Client: A phenylalanine on a loop, flanked by isoleucines, marks this site on the target, elongation factor 1-beta from a Thermoprotei archaeon. The binder is a nanobody.

The target sequence is: MSGGRVLVVVKVYPESPEVSIEDLIERIKSVLPQNISLEKSEIEEIGFGIKILRAYIVMPEEYEGGTSDIENKLLSTEGVSQIEIEYVTRLPS

The starting nanobody is: EVQLVESGGGLVQAGESLRLSCAASGSISNFYFAGWYRQPPGKQREGVAAILRNGRKYYAESVKGRFAISKANAKNTVYLQMNSLRPEDTAVYYCKVLVRPLNYWGQGTQVTVSS

Modelled complex:
């Protein structure tokens, strides 16, 4: 069944400035299910070499477990300290 | 909600020490980042020292070996020990704590170092 899609914008807080943002992005892609994609990445610098990743993730609206499952997968990713869902919005079909 | 109040600033002579405190009105045990910034007269605010959730500490090159940041979770307080102070350390010092989802800033405390 082809349903709607939602955009989930997530802030990903790395454990330290030594965590490579490029590596973190690849790790995030590897923990996401096949029907969920990381579409865009933005970086917020807060000083001292610390970078916070804003991840734009697209998932099916009817995805089992919803945003909570995505949040858990990201939190379990190596190099991630904290996660924050910034907002969720439905995408035009 | 968390409010931050800095204290411990003042006027000192070059070579002396000060200890700044940043007391939080709520728990900061779940912080991501805590740090000290300073704004020298006529200049922009700059980072001085930071401590991350994992306990790692980072310093501006100009203060390495002289300043030490620490955090006491039981007291909800972030500290900056400033030794061997120099006139160029003169600034308003601000505490910043990032406790998801918000950044919290203190109101600032003046440090003046005379030669």
């Amino acid at each position: 069944m082809s349903g709607g899609r939602v955009l989930v914008v997530v802030k990903v807080y790395p454990e330290s400035p030594e965590v490579s943002i490029e590596d973190l992005i690849e790790r995030i892609k590897s923990v996401l299910p096949q029907n969920i994609s990381l579409e865009k990445s933005e970086i917020e610098e807060i000083g001292f070499g610390i970078k916070i990743l804003r991840a734009y993730i697209v998932m099916p609206e009817e995805y089992e477990g919803g945003t909570s499952d995505i949040e858990n997968k990201l939190l379990s990713t190596e190099g991630v300290s904290q996660i924050e869902i910034e907002y969720v919005t439905r995408l035009p079909s | 909600e968390v409010q931050l109040v800095e204290s411990g600033g003042g006027l000192v002579q070059a070579g002396e020490s000060l200890r700044l405190s940043c007391a939080a009105s709520g728990s900061i045990s779940n912080f991501y980042f805590a740090g000290w910034y300073r704004q020298p007269p006529g200049k922009q605010r700059e980072g001085v020292a930071a401590i991350l959730r994992n306990g790692r500490k980072y310093y501006a090159e100009s203060v390495k070996g002289r300043f030490a940041i620490s955090k006491a979770n039981a007291k909800n307080t972030v500290y900056l020990q400033m030794n061997s102070l120099r006139p160029e350390d003169t600034a308003v010092y601000y505490c910043k704590v990032l406790v998801r989802p918000l950044n919290y800033w203190g109101q600032g405390t003046q440090v003046t170092v005379s030669s």

Consultant: All the structures and binding effects here are inferred by computation, not observed. Numbering runs sequentially along each chain, with no antibody scheme. Mutations always belong to the binder, and each step is compared with the working design, the best one so far.

Client: The first step is A50->T in CDR2, where the alanine rests against that phenylalanine, target F48. Is binding preserved, improved or reduced?

Consultant: Reduced, by prediction, so A50 stays. The complex can no longer be placed with confidence. Threonine's branched, partly polar side chain probably fits poorly where a lone methyl meets the ring.

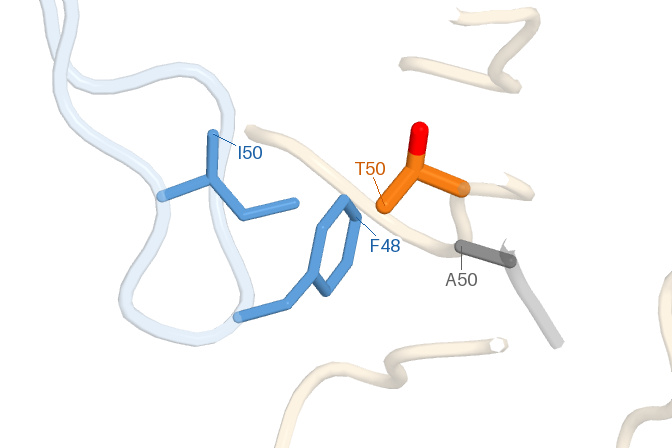
A50->T near target F48 and I50, with the old side chain gray, the new one orange and target residues blue. Throughout, dashed lines are the polar contacts of just the one model drawn; a bond that most other predictions lack is treated as absent in the text.

Client: In CDR3, L98 packs against target Y13. Can L98->I be regarded as beneficial?

Consultant: Yes, the predicted gain is large, and I98 enters the working design. It still meets target Y13. Elsewhere, binder R53 gains a hydrogen bond to target S81 and binder R100 a salt bridge to target E71, while some packing on target I50 and E84 goes. Branching closer to the backbone may reseat the loop while preserving the hydrophobic contact.

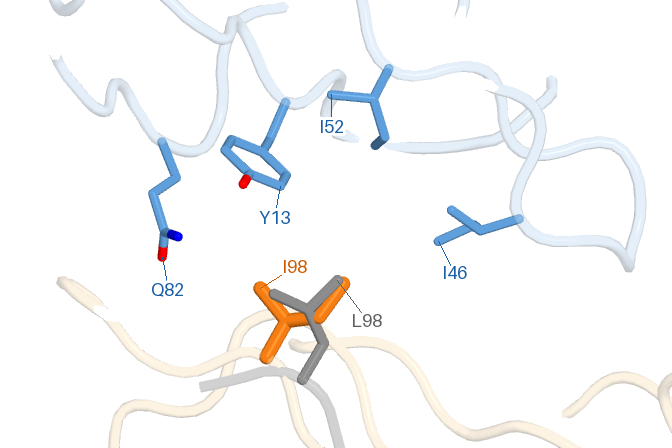
L98->I with target Y13, I46, I52 and Q82.

Client: Y32 in CDR1 lies against target Y13, P14, I52 and S81, and hydrogen-bonds to the P14 backbone. Does Y32->I reduce affinity?

Consultant: Yes, predicted affinity falls sharply, and Y32 is retained. No reliable binding arrangement emerges. Isoleucine has neither the broad ring nor the hydroxyl, so it probably loses packing and the hydrogen bond together.

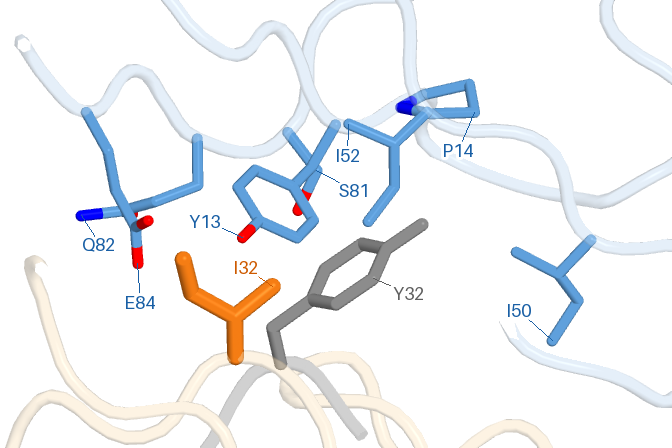
Y32->I with target Y13, P14, I52 and S81.

Client: Return to the alanine against target F48, and predict the consequence of A50->I.

Consultant: Probably much weaker engagement, so the alanine remains. Again the model finds no convincing placement. Since polar threonine and nonpolar isoleucine both fare badly, lack of room is the likelier explanation.

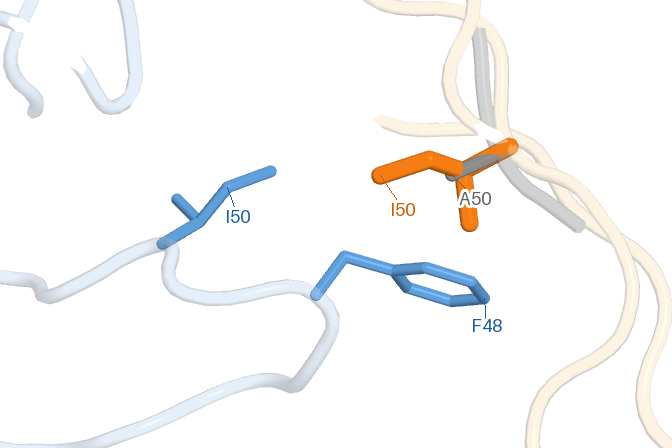
A50->I beside target F48 and I50.

Client: Next come R53->S, I98->F and R100->S together. R53 hydrogen-bonds to target S81 and Q82, I98 meets target Y13, and R100 pairs with target E71 and leans on Q82. What happens to binding?

Consultant: It is greatly reduced in the prediction, and none is kept. S53 only grazes its former partners, F98 still meets target Y13, and S100 hydrogen-bonds to target Y13 and E84. Binder Y32 shifts its packing, and framework Y37 loses its hydrogen bond to the target I46 backbone. The larger ring might displace the binder, but no mutation is isolated.

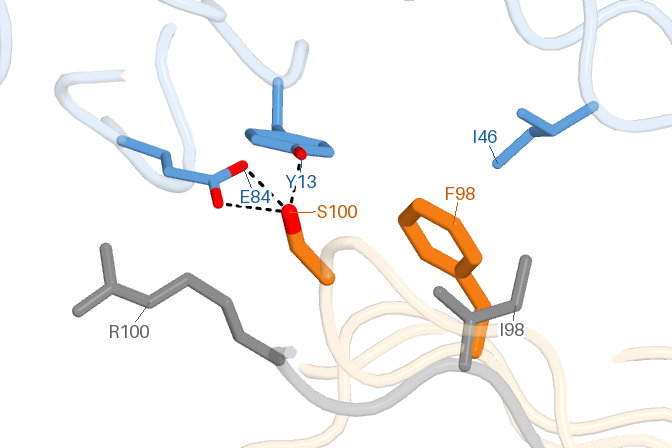
R100->S and I98->F with target Y13, I46 and E84, the old binder laid onto the new pose.

Client: F33 in CDR1 covers target I46, F48 and I50. N54 hydrogen-bonds to the target E15 backbone, and V99 brushes target Q82. Are F33->Y, N54->S and V99->E beneficial together?

Consultant: No, they are predicted to be very detrimental, and are dropped. Y33 keeps target I46 and I50 but loses F48, as does binder Y37. S54 has no lasting contact, E99 remains peripheral, and binder R53 loses hydrogen bonds. A hydroxyl may disturb this hydrophobic patch, though the blame cannot be assigned.

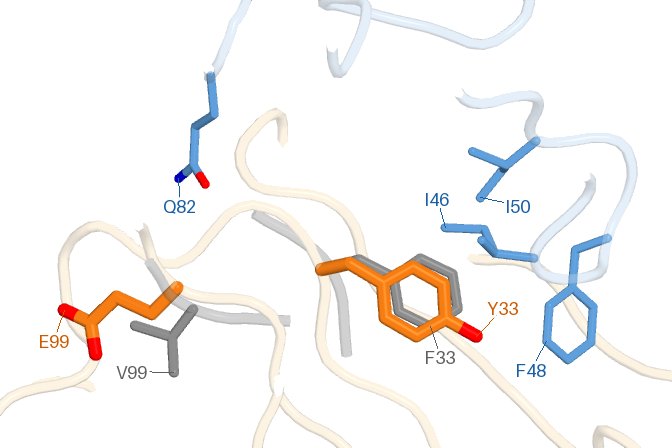
F33->Y and V99->E with target I46, F48, I50 and Q82.

Client: K57 has no regular partner, Y58 packs against target P17 and F48, and N103 skims target K11, Y13 and E84. Do K57->T, Y58->F and N103->W together reduce affinity?

Consultant: Yes, computed affinity decreases, so the working design stands. F58 keeps the same packing, and neither T57 nor W103 settles on the target. Binder N54 loses its hydrogen bond to target E15, but these modest changes do not clearly explain the decline.

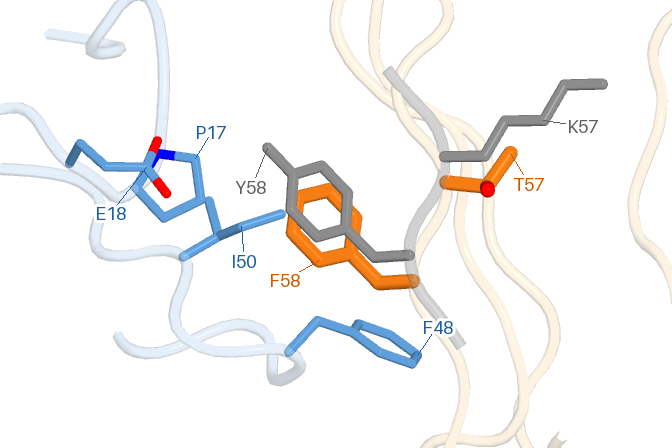
Y58->F and K57->T with target P17, E18, F48 and I50.

Client: Now take Y58->L alone, replacing that CDR2 ring against target P17 and F48. What do you predict?

Consultant: Probably stronger engagement, and L58 is carried forward. It keeps both partners and adds target I50, while binder Y32 picks up target Q82. A branched aliphatic side chain seems to fit this hydrophobic corner better than a flat ring.

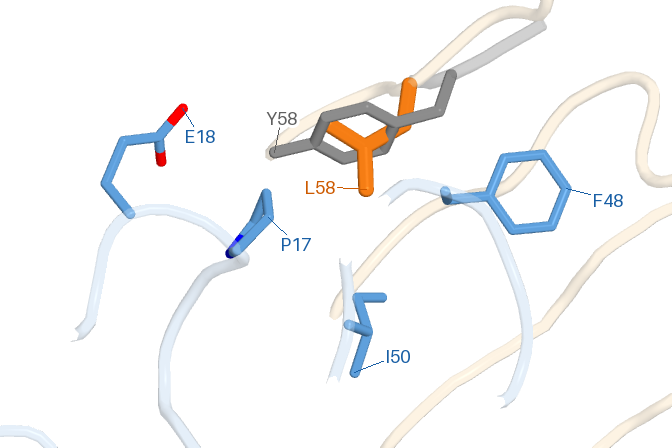
Y58->L with target P17, E18, F48 and I50.

Client: In the current model, N54 in CDR2 only brushes target E15. Does N54->S preserve, improve or reduce binding?

Consultant: It roughly preserves predicted binding, and without a gain N54 stays. Serine makes no persistent contact, and binder L52 loses its packing on target I50. The asparagine's intermittent hydrogen bond apparently contributes little.

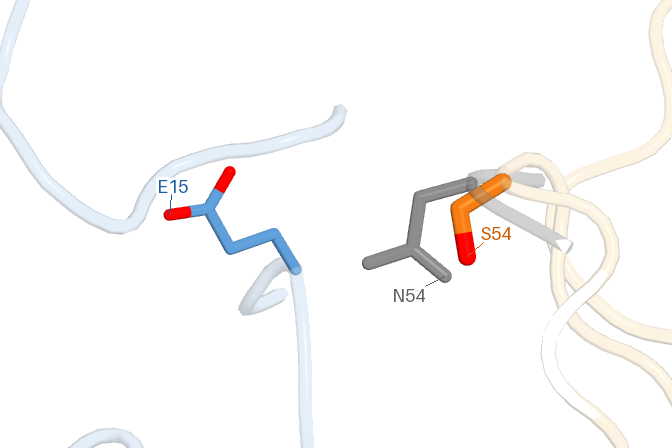
N54->S beside target E15.

Client: L52, also in CDR2, sits against target I50 in the working design. Is L52->A beneficial?

Consultant: No, the modelled effect is strongly detrimental, so L52 stays. The binder has no dependable position on the target. Shortening leucine to a methyl probably leaves a gap beside the hydrophobic patch.

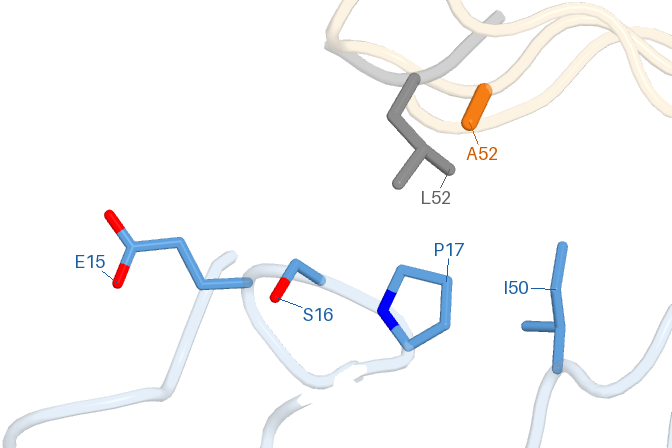
L52->A with target E15, S16, P17 and I50.

Client: N30 grazes target Q82. Y32 contacts target Y13, P14, S81 and Q82, with its backbone hydrogen bond to P14, and R56 forms a salt bridge with target E18. Do N30->F, Y32->I and R56->N lower affinity?

Consultant: Yes, expected affinity drops steeply, and all are discarded. The complex is too uncertain for contacts to be read. Y32->I does similar damage alone and could account for this, so we learn little about the other two.

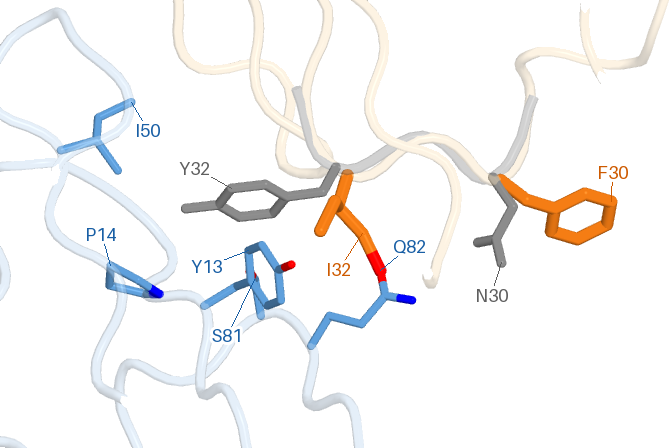
Y32->I and N30->F with target Y13, P14, I50, S81 and Q82.

Client: What do you expect from L52->N, at the leucine touching target I50?

Consultant: Probably far weaker engagement, leaving the leucine in place. No trustworthy complex appears. Asparagine is close to leucine in size but polar, so alongside the alanine result, this suggests a need for both bulk and hydrophobicity.

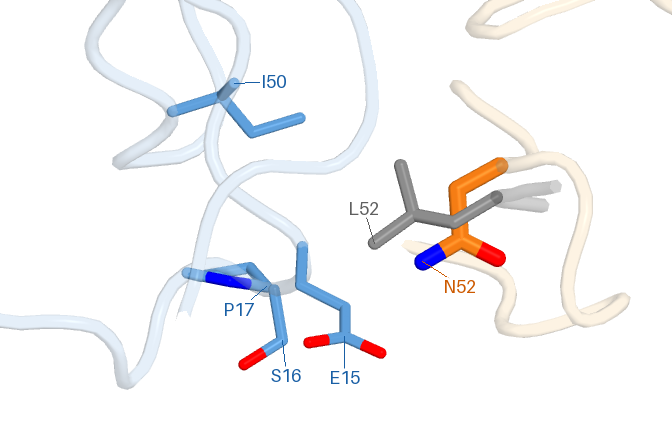
L52->N with target E15, S16, P17 and I50.

Client: P101 in CDR3 currently rests on target E84. How does binding respond to P101->V?

Consultant: It improves in the prediction, and V101 joins the working design. Valine reaches target K11 as well as E84. Binder R100 gains a backbone hydrogen bond to target Y13, plus packing and a salt bridge with E84, although binder R53 lets go of target S81 and binder Y32 of target Q82. Removing proline's ring may free the loop to settle against the target's strands.

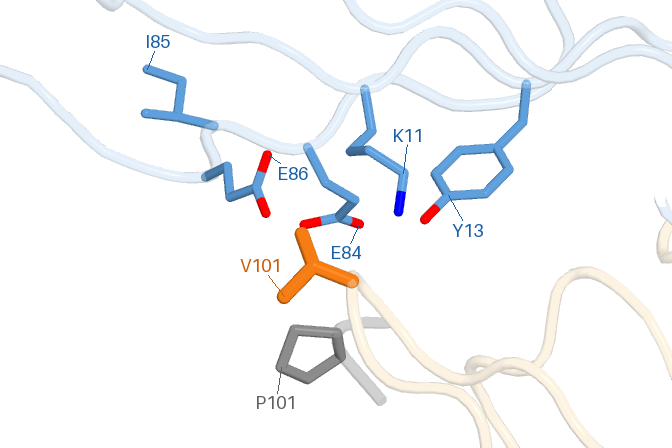
P101->V with target K11, Y13, E84 and E86.

Client: Y32 holds target Y13, P14 and S81, F33 covers target I46, F48 and I50, and L52 also meets target I50. Is the combination Y32->G, F33->S and L52->R beneficial?

Consultant: No, it is computed to be severely detrimental and is not adopted. No credible binding mode remains. Stripping two aromatic rings and putting a charge beside a hydrophobic patch could each do harm, and their shares cannot be separated.

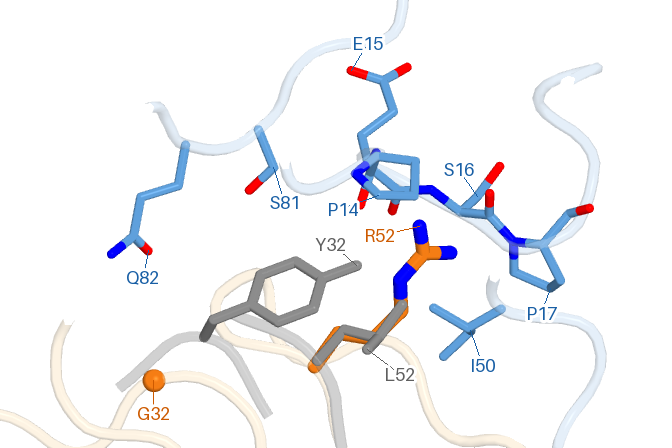
L52->R and Y32->G with target P14, P17, I50 and S81, the variant laid onto the earlier design's pose.

Client: R56 in CDR2 has its salt bridge to target E18. Does R56->S reduce affinity?

Consultant: Yes, modelled affinity decreases, so R56 is kept. Serine finds no stable partner. It is probably too short to offer anything in exchange for the lost contact.

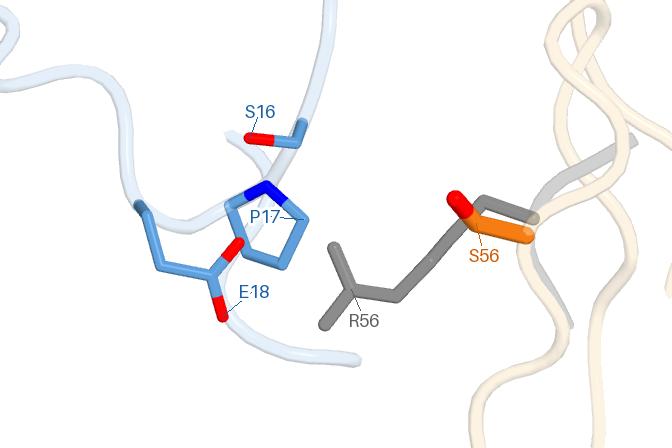
R56->S with target S16, P17 and E18.

Client: A50 meets target F48, L52 meets target I50, and L58 touches both of those and target P17. Predict the consequence of A50->G, L52->H and L58->I.

Consultant: Probably much weaker engagement, and none goes forward. G50 hardly reaches target F48, H52 trades target I50 for P17, and I58 keeps the leucine's partners. Binder I98 and R100 lose their respective packing and hydrogen bond with target Y13, despite new contacts around target S81 and Q82. Thinner hydrophobic packing is a plausible cause, without singling out any mutation.

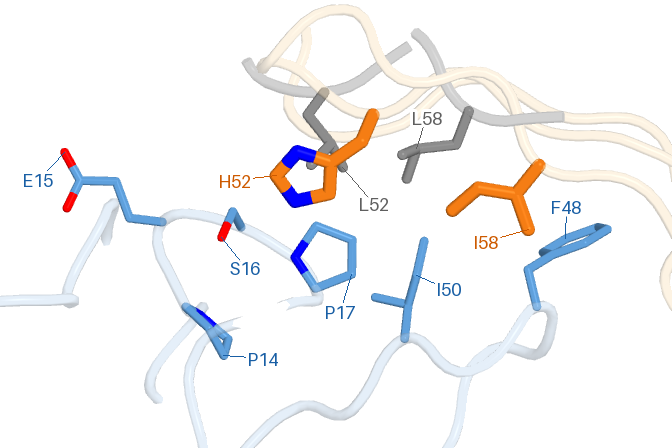
L58->I and L52->H with target P17, F48 and I50.

Client: F31 skims target Q82, and R53 hydrogen-bonds to it. R100 has packing and a salt bridge with target E84, and a backbone hydrogen bond to target Y13. With F31->A, R53->I and R100->G, is binding preserved, improved or reduced?

Consultant: Improved, by prediction, and all three enter the working design. A31 makes no consistent contact, I53 just brushes target S81 and Q82, and G100 keeps the backbone bond to target Y13. The contacts do not explain the gain, and no single mutation earns the credit. They do suggest that these arginine side chains are dispensable in this combination.

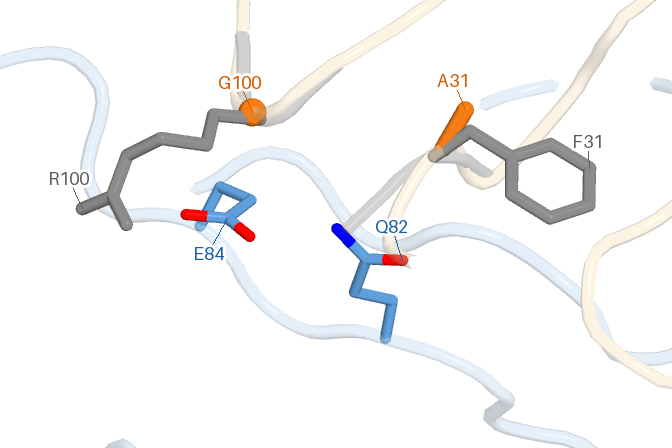
R100->G and F31->A with target Q82 and E84.

Client: Can R56->L, at the arginine paired with target E18, be regarded as beneficial?

Consultant: No, it is predicted to be about neutral, so R56 remains. Leucine gives up the salt bridge but packs against target S16. That packing, which serine lacks, may compensate, so a positive charge seems optional here.

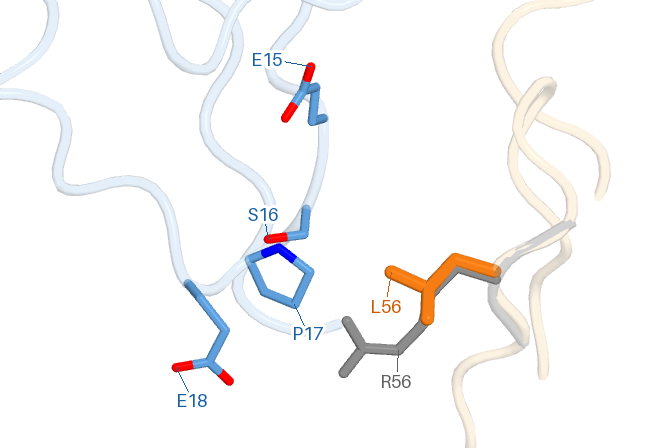
R56->L with target E15, S16, P17 and E18.

Client: G100 in CDR3 hydrogen-bonds through its backbone to target Y13. Does G100->D reduce affinity?

Consultant: Yes, predicted affinity falls a long way, and the glycine stays. Aspartate brings its negative charge close to target E84, and binder V101 loses its packing on target E86. Repulsion probably pushes the loop off this acidic strand.

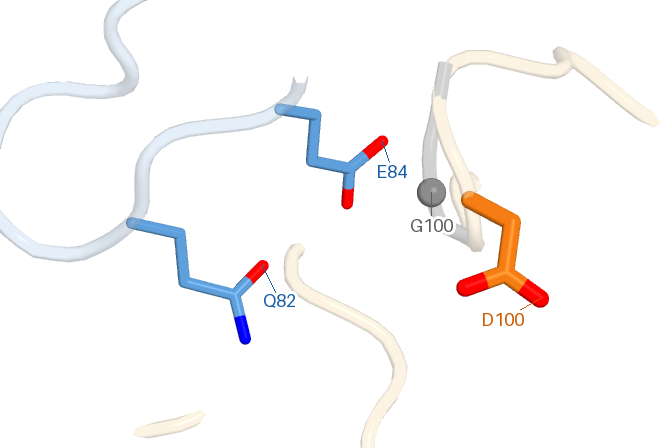
G100->D with target Q82 and E84.

Client: Which design comes out best overall?

Consultant: The one carrying F31->A, R53->I, Y58->L, L98->I, R100->G and P101->V. It is predicted to bind far better than the start, with a confidently modelled interface.

Its sequence is: EVQLVESGGGLVQAGESLRLSCAASGSISNAYFAGWYRQPPGKQREGVAAILINGRKLYAESVKGRFAISKANAKNTVYLQMNSLRPEDTAVYYCKVIVGVLNYWGQGTQVTVSS

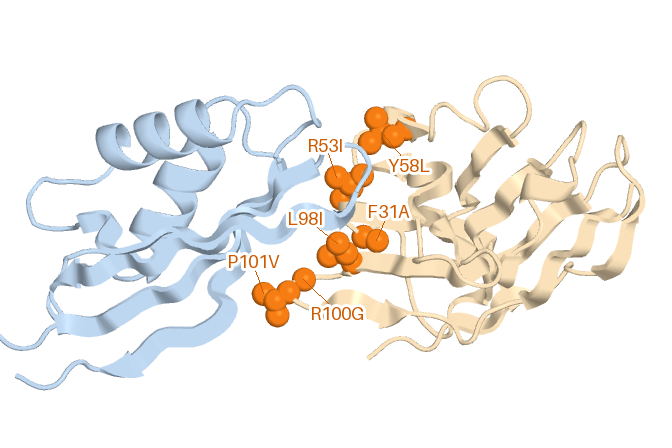
The whole final complex, with the target pale blue, the binder pale orange and the side chains that differ from the start as orange spheres.

Client: So what does this target want from a binder?

Consultant: The predictions favor close hydrophobic cover for target I46, F48, I50 and P17. On the binder, that means a small alanine at 50 and leucines at 52 and 58. F33 and framework Y37 complete the cover, though neither is tested alone. Around target Y13, they favor binder Y32, with its ring and its hydrogen bond to the target P14 backbone, and isoleucine at binder 98. Binder G100 supplies a backbone hydrogen bond there, while V101 lies across target K11, E84 and E86.

The rim looks more tolerant: binder 54 accepts asparagine or serine, and 56 accepts arginine or leucine, though serine there is predicted to weaken binding. The predictions argue against enlarging binder 50, making 52 small or polar, giving up the tyrosine at 32, or placing an acidic side chain at 100 beside target E84.